The target was the M23/M37 peptidase/aminotransferase, class III, from Robiginitalea, possibly a single domain of it.

Target sequence: MGWHPWVRVPVNRDFRDIRLVKSRILPILDIPYSPEAYRRIQLGGLGPEAYRGYLEGFFRESGARVAYGGYMENRSLYAAYAHFGTTGQAARTLHLGLDLWAPEGTSVRAPKAGRVHSWGNHKSAGDYGPVILMEHETAGGPIHTLYGHLSPDDLRGLRPGRRVRAGEIIGHLGGESDNGGYWPHLHFKVIHDLQGYSGDYPGVTDAGNRAFFERNCPDPALFLGLP

Starting nanobody sequence: EVQLVESGGGVVQPGRSLRLSCAASGFTFSKYQMHWVRQAPGKGLEWIGNIRNGELKTYNPSLKSLVTISRDDSTNTLYLQMNSLRAEDTAIYYCARERRGSFSYLILDSLDSWGKGTLVTVSS

Folding the sequences together gives this model.
């Protein structure tokens, strides 16, 4: 029982060929996919208080169970928190992953079979909190997935190379006190070359590196089959 | 004990070129993004650019045509090449290491280790 070669990422940034491999793509959250349950949103430049109010209103009004979005979304708000009073400070405003907002404790399931690659707990405010990286074999070589803002207990007992079946629970959405200070959500990335990172990978980039990161971190919504 | 030591500063005439070096020790240099930052007299810090593994580089757009950053992981050395120097390039130039982390929105706030800097004076 080897690895399923369901993912072949083209040299360009389009993941369409992955979806032509006939494997089922399973929901990454323990919430069945439907257009009514999963709704795409944009947070853009909303500030810390505004984004929370937006999410509260969104979930109350829509009846959705999951809000998702944010891949390559410009999050320029964070430039306003500069501690150095500098003109010319560069900001990394482009978000490299897909965020999926759902209640704390929601189970996270592996969308594809793979193996644990690495993990970490990045406790600084605004960082990943608990994070797991998986490796998946494909016809084009290994590809990686990253699952951020998990619960600390999800890191217990992990070992490099541990097999994970498609649909197996790999973690749970962490609460604000544990997840980096965020409204509960999953930060999800697909990554070709980890560039030597272990238990970590950049969550944001600047405009000058956009082309590289679009190729190296393709749109996770396509990987998950989300519109 | 992380150490970053800049060298190569001094007094230069306008129009000339200068190469700064930064010797790194106390950490696995190849695993970190490295940065150059400068501070002109009486001004705030100005980020110049960075370099990642695989020579992926990003520059302050206002300085992009004037500078080149490079690194040699075998000697743990970071370099800044500056060309066509002008009086406004007079500044203390700092080498800095970026912390390992995923959400480094504001680059200067992400630099966890700094050298003491090397002074470059461009004087006519």
């Amino acid at each position: 029982m080897g690895w399923h070669p369901w993912v072949r990422v083209p040299v360009n940034r389009d993941f369409r060929d992955i979806r032509l491999v006939k494997s089922r793509i399973l929901p990454i959250l323990d919430i069945p996919y439907s257009p009514e349950a999963y709704r795409r949103i944009q947070l853009g430049g909303l500030g810390p208080e505004a984004y929370r109010g937006y999410l509260e209103g969104f979930f109350r009004e829509s009846g959705a169970r999951v809000a998702y979005g944010g891949y390559m979304e410009n999050r320029s708000l964070y430039a306003a928190y500069a501690h150095f009073g500098t003109t010319g400070q560069a900001a990394r405003t482009l978000h490299l992953g897909l965020d999926l907002w759902a209640p704390e404790g929601t189970s996270v399931r592996a969308p594809k079979a793979g193996r644990v690659h690495s993990w970490g707990n990045h406790k600084s405010a605004g960082d990943y909190g608990p994070v797991i990286l998986m490796e998946h074999e494909t016809a084009g070589g290994p590809i990686h997935t990253l699952y951020g803002h998990l619960s600390p207990d999800d890191l217990r007992g992990l070992r490099p190379g541990r097999r994970v079946r498609a649909g197996e629970i790999i973690g749970h959405l962490g609460g604000e006190s544990d997840n980096g200070g965020y409204w509960p959500h999953l930060h999800f990335k697909v990554i070709h070359d980890l560039q030597g990172y272990s238990g970590d990978y950049p969550g944001v980039t600047d405009a000058g590196n956009r082309a590289f990161f679009e190729r190296n971190c393709p749109d996770p919504a396509l990987f998950l089959g989300l519109p | 004990e992380v150490q970053l030591v800049e060298s190569g500063g001094g007094v230069v005439q306008p129009g000339r070129s200068l190469r700064l070096s930064c010797a790194a020790s106390g950490f696995t240099f190849s695993k970190y993004q490295m940065h150059w930052v400068r501070q002109a007299p009486g001004k705030g810090l100005e980020w110049i650019g960075n370099i990642r593994n695989g020579e992926l580089k990003t520059y302050n757009p206002s300085l992009k045509s004037l500078v080149t950053i490079s690194r040699d992981d075998s000697t743990n050395t970071l370099y800044l090449q500056m060309n066509s120097l002008r009086a406004e390039d007079t500044a203390i130039y700092y080498c800095a290491r970026e912390r390992r982390g995923s959400f480094s929105y504001l680059i200067l706030d992400s630099l966890d280790s700094w050298g003491k800097g090397t002074l470059v004076t461009v004087s006519s």

All structures and mutation effects described here came from computation, and none was measured experimentally.

## Candidate 1: Y105E

Y105E greatly reduced predicted binding relative to the starting design, the initial baseline. In CDR3, Y105 had rested against target Y78 and V204 and shared a backbone hydrogen bond with target R92. The glutamate variant could not be placed reliably, perhaps because a charge suits that nonpolar patch poorly.

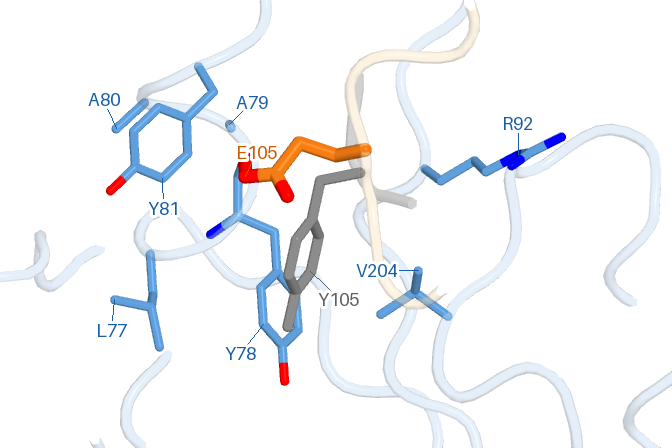
Y105E near target Y78, R92 and V204, with the old side chain gray, the new one orange and target residues blue. Throughout, dashed lines are the polar contacts of just the one model drawn; only those that persist from model to model count as bonds in the text.

## Candidate 2: F103L

F103L came out behind in the prediction. The CDR3 phenylalanine had sat among target G126, D127, Y128, H187, G203 and V204. With leucine, the binding arrangement was uncertain, suggesting that the larger, flat ring helped seat the loop.

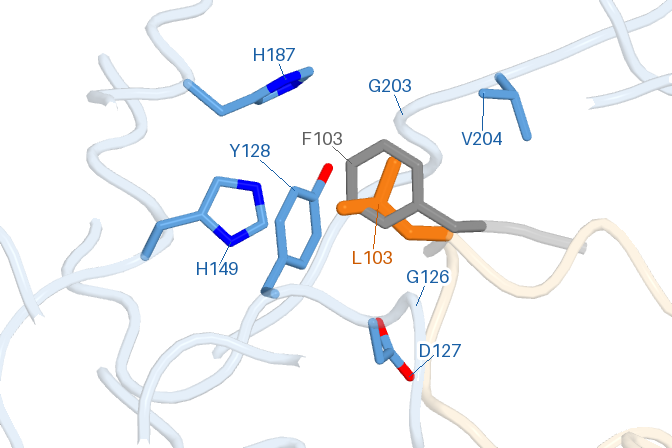
F103L with target D127, Y128, H187 and V204.

## Candidate 3: N53P

Predicted binding improved with N53P, which entered the baseline. The CDR2 asparagine had only grazed target Q195, whereas proline lay against target Y197, and binder L56 gained contact with target F213. Proline rings pair well with aromatic faces and restrict the backbone, and either property may have helped.

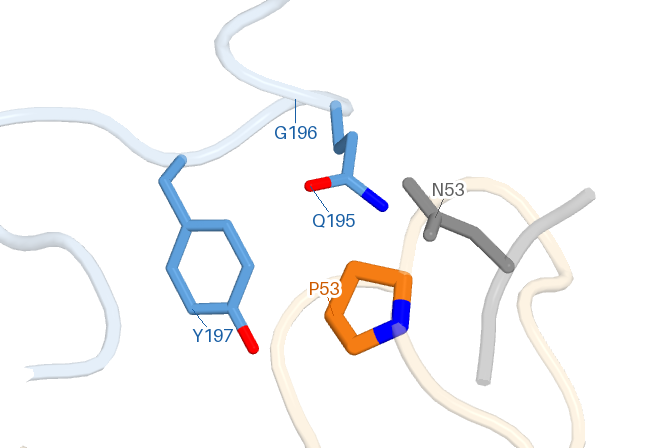
N53P beside target Q195, G196 and Y197.

## Candidate 4: L106N

L106N was predicted to be severely damaging. This CDR3 leucine had only brushed target H83, T86, A90 and A91, yet the asparagine variant yielded no dependable model of the complex. Such faint contacts did not explain so large a loss.

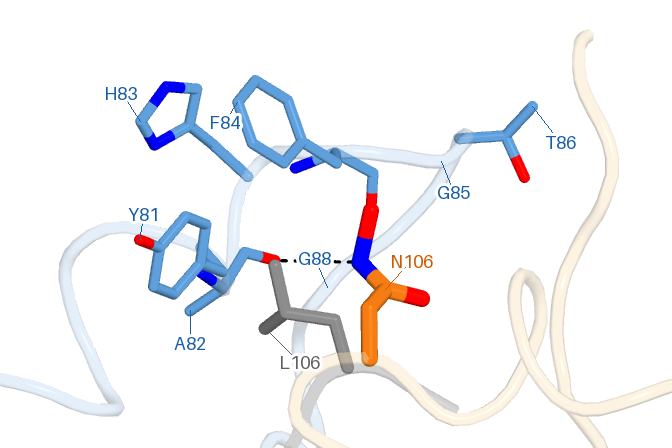
L106N near target Y81, H83, F84 and T86.

## Candidate 5: F103L

Repeated on the baseline carrying P53, F103L again reduced predicted binding. Leucine kept contact with target D127, Y128 and G203 but lost G126, H187 and V204. New backbone hydrogen bonds, from binder L103 to target D127 and binder K57 to target N209, apparently could not compensate for a less fully occupied site.

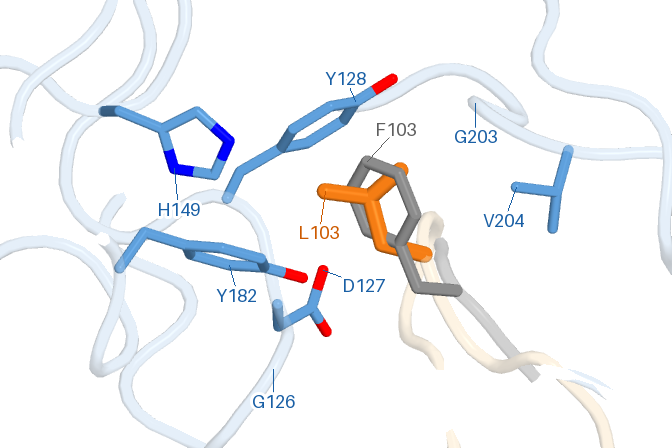
F103L among target G126, D127, Y128, G203 and V204.

## Candidate 6: I107Y

The CDR3 mutation I107Y was expected to reduce affinity. Tyrosine stayed against target A90 and R92 and formed hydrogen bonds with target Q89 and D206, but the backbone bond to A90 disappeared. Despite some gains nearby, binder Q33 lost its hydrogen bond to target R92, while binder L56 and Y105 parted from target F213 and V204, respectively. The bulky ring may have disturbed the wider fit.

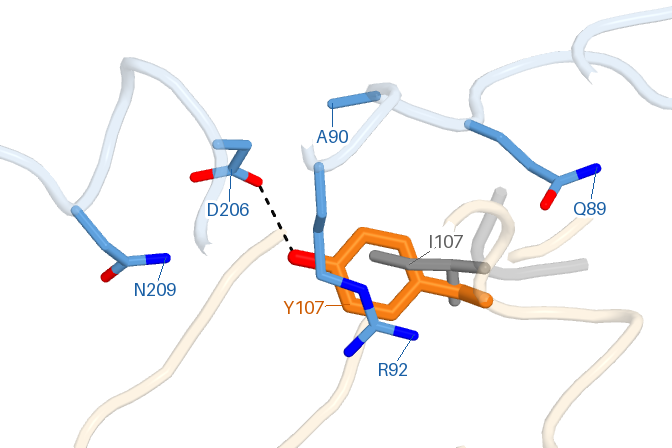
I107Y with target Q89, A90, R92 and D206.

## Candidate 7: D109G

D109G fell behind the baseline in the prediction. The CDR3 aspartate had made only marginal contact with target H83 and T86, and the glycine variant had no clear placement. Added loop flexibility was a possible cause, though the contacts did not establish one.

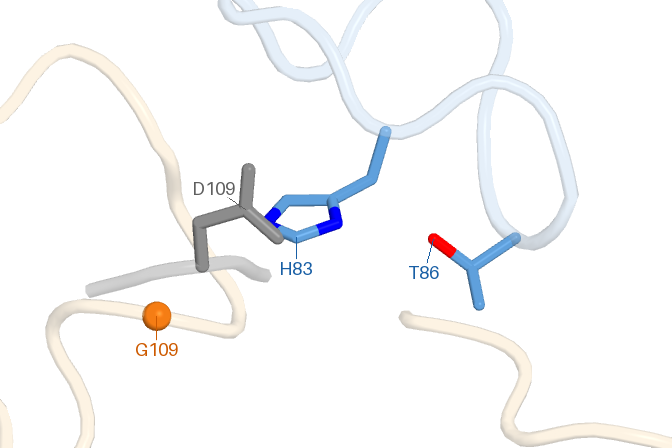
D109G beside target H83 and T86.

## Candidate 8: T58S

T58S was predicted to be advantageous and was carried forward. In CDR2, threonine had hydrogen-bonded to target N209, and serine kept that bond while adding one to target D206. Removing the methyl group may have let the hydroxyl orient toward both partners.

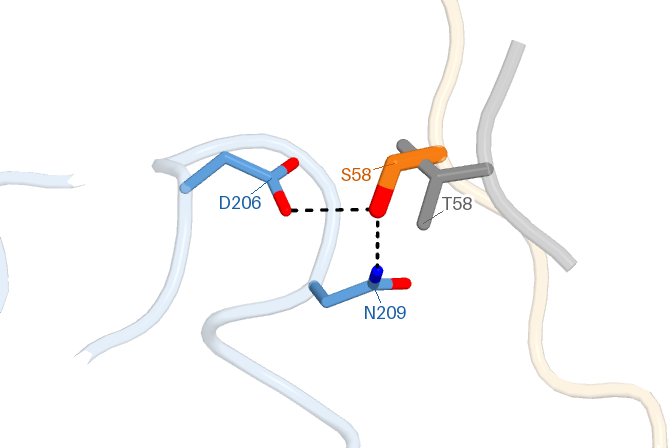
T58S with target D206 and N209.

## Candidate 9: Y105D

Y105D came out far behind in the prediction. Tyrosine had contacted target V204 and bonded through its backbone to target R92, while the aspartate variant could not be positioned with confidence. Together with Y105E, this suggested that a smaller, acidic side chain could not stand in for the ring.

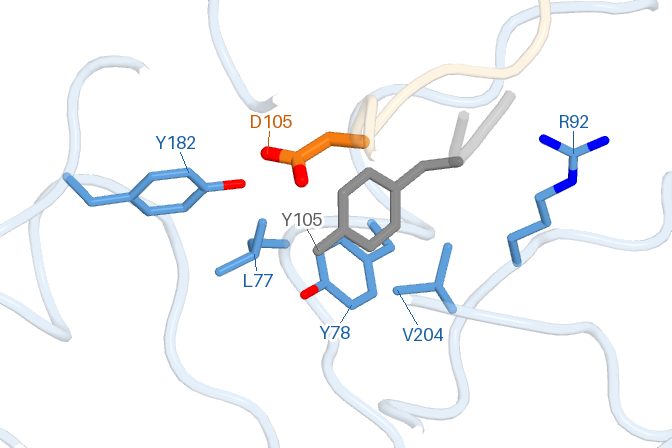
Y105D near target Y78, R92 and V204.

## Candidate 10: L106N

On the baseline that now included S58, L106N again sharply reduced predicted binding. Leucine had lightly touched target Q89, A90 and A91. Asparagine hydrogen-bonded to the backbone of target Y81, and binder Y105 gained bonds to target G126 and Y182. These gains left the loss unexplained, although polar groups must shed water to bond, so extra hydrogen bonds need not pay off.

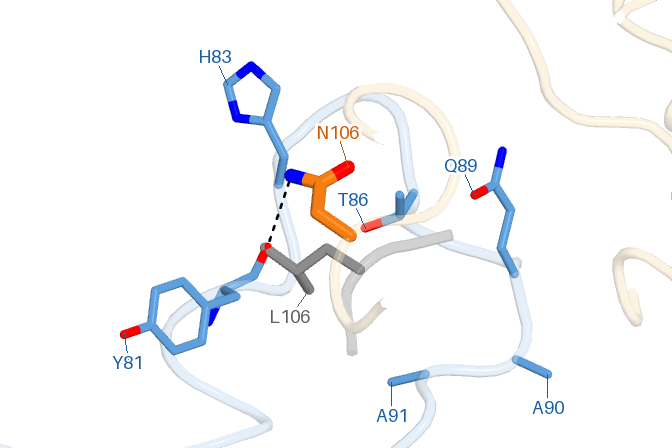
L106N with target Y81, Q89, A90 and A91.

## Candidate 11: I107P

I107P was expected to enhance affinity and joined the baseline. Proline, which has no backbone NH, gave up the hydrogen bond to target A90 and the contact with target R92, settling against target Q89 and A90. Binder W47, N60 and L106 gained contacts with target Q89, G88 and A91, respectively. A compact, rigid residue may have fitted the binder more closely to this target loop.

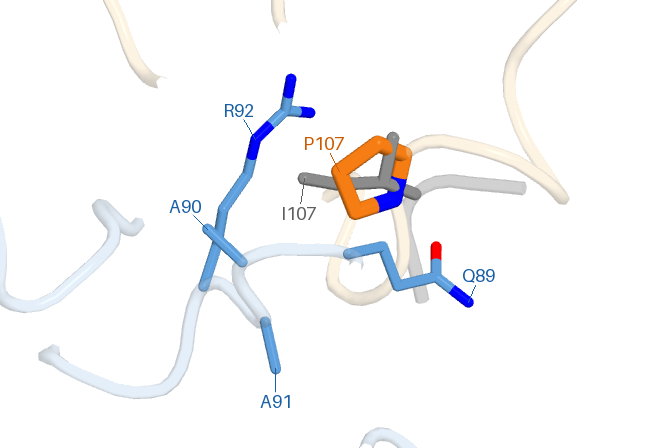
I107P alongside target Q89, A90, A91 and R92.

## Candidate 12: L56S

Predicted binding was greatly reduced by L56S. The CDR2 leucine had nestled against target N209 and the helical residues F212 and F213, whereas serine only skimmed target Q195 and N209. The likely cost was the loss of hydrophobic contact with the phenylalanines.

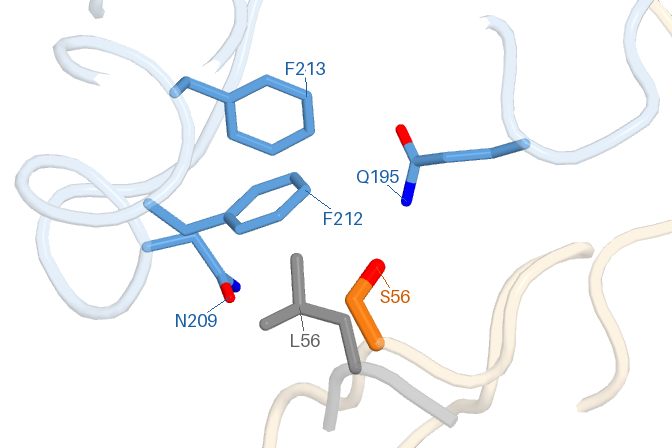
L56S near target N209, F212 and F213.

## Candidate 13: E98I

E98I was predicted to be highly damaging. The CDR3 glutamate had formed a salt bridge with target R92, which isoleucine cannot do, and no reliable arrangement emerged for the variant. That charge pair probably anchored the loop.

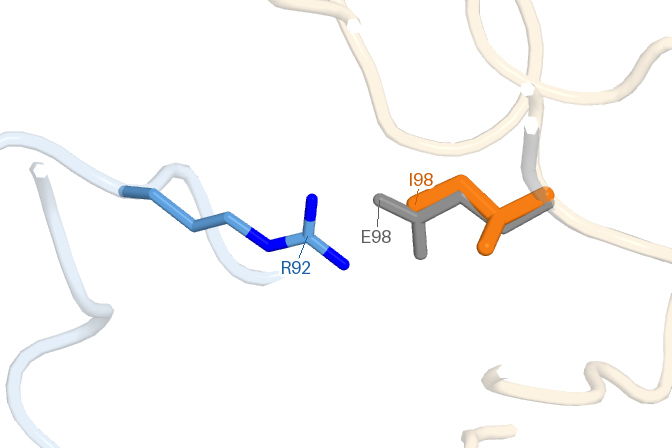
E98I beside target R92, with the variant overlaid on the earlier design's pose.

## Candidate 14: R52M

R52M came out ahead in the prediction and was kept. The CDR2 arginine had touched target F213 but held a positive charge near target R92. Methionine retained F213 and added target Y197, while binder R100 gained a salt bridge to target D200 and binder L106 reached target F84. Both relief of repulsion and better nonpolar packing plausibly contributed.

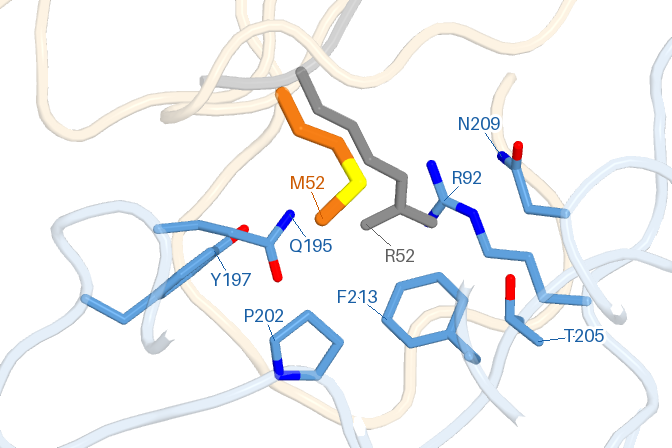
R52M among target R92, Y197 and F213.

## Candidate 15: S104W

S104W left predicted binding essentially unchanged and was not adopted. Either residue at this CDR3 position hydrogen-bonded to target R92 through its backbone. The indole added no contact, consistent with a side chain that contributed little.

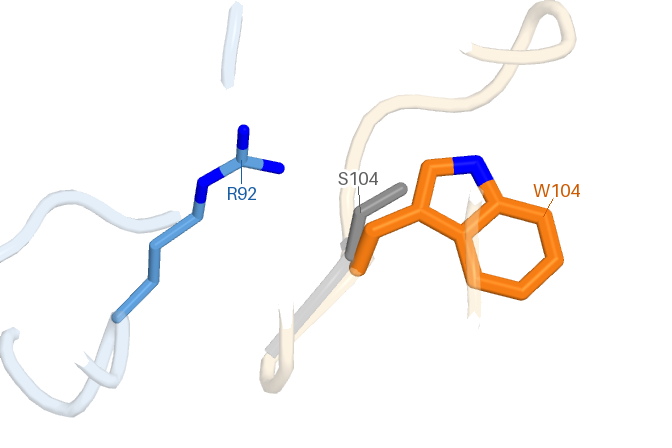
S104W next to target R92.

## Candidate 16: P107R

P107R was expected to reduce affinity substantially. The binder shifted, and arginine met target Y81 and the backbone of A125 instead of Q89 and A90. New contacts formed, including those from binder L45 and W47 to target F84, but W47 lost target T87 and Q89, and the salt bridge from binder R100 to target D200 broke. As with tyrosine, a large side chain here seemed to unsettle the interface.

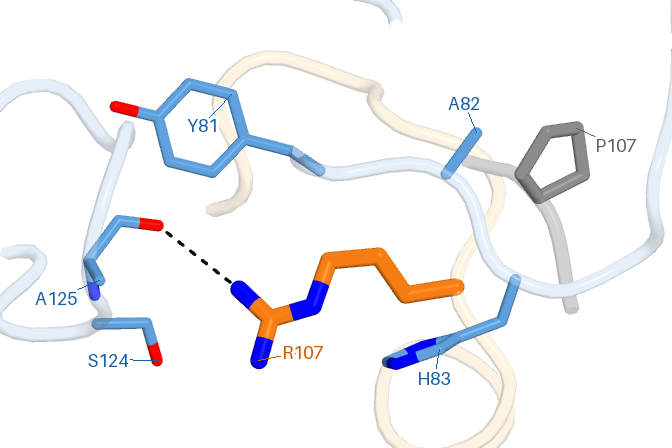
P107R near target Y81 and A125, with the old binder overlaid on the new pose.

## Candidate 17: L108I

L108I was predicted to be tolerated, with no clear benefit, so the baseline stood. In CDR3, isoleucine preserved the packing and backbone hydrogen bond with target Q89 and exchanged target T87 for T86. Gains by binder L45 and W47 along target T86 to G88 may have offset the contacts lost between binder L106 and target F84 and between binder P107 and target A90.

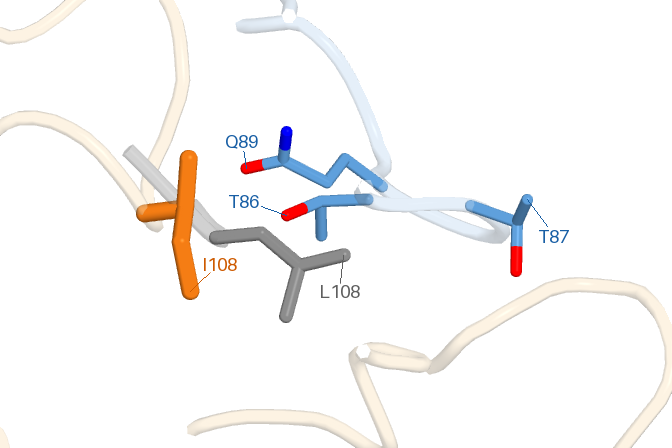
L108I with target T86, T87 and Q89.

## Final design

The best design carried R52M/N53P/T58S/I107P. It came out far ahead of the starting nanobody in the prediction, with a confidently modelled interface.

Final sequence: EVQLVESGGGVVQPGRSLRLSCAASGFTFSKYQMHWVRQAPGKGLEWIGNIMPGELKSYNPSLKSLVTISRDDSTNTLYLQMNSLRAEDTAIYYCARERRGSFSYLPLDSLDSWGKGTLVTVSS

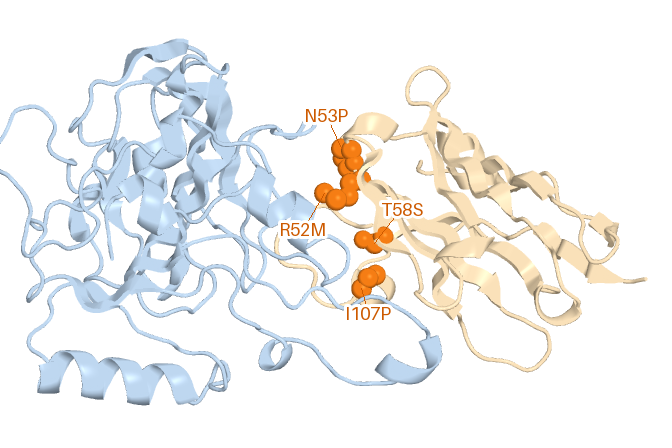
The final complex, with the target pale blue, the binder pale orange and the side chains of R52M/N53P/T58S/I107P as orange spheres.

## What the target wants

In CDR3, the predictions favored glutamate at 98 to pair with target R92, phenylalanine at 103 against target Y128, H187 and V204, and tyrosine at 105 beside target Y78 and V204. Along the target loop from Q89 to A91, they preferred leucine at 106 and a compact proline at 107. Position 104 accepted serine or tryptophan, and 108 accepted leucine or isoleucine.

In CDR2, they favored nonpolar M52, P53 and L56 over the aromatic patch of target Y197, F212 and F213, with a small hydroxyl side chain at 58 for target D206 and N209.

On the binder, the predictions argued against a positive charge at 52, serine at 56, loss of the acid at 98, leucine at 103, acids at 105, asparagine at 106, bulky residues at 107 and glycine at 109.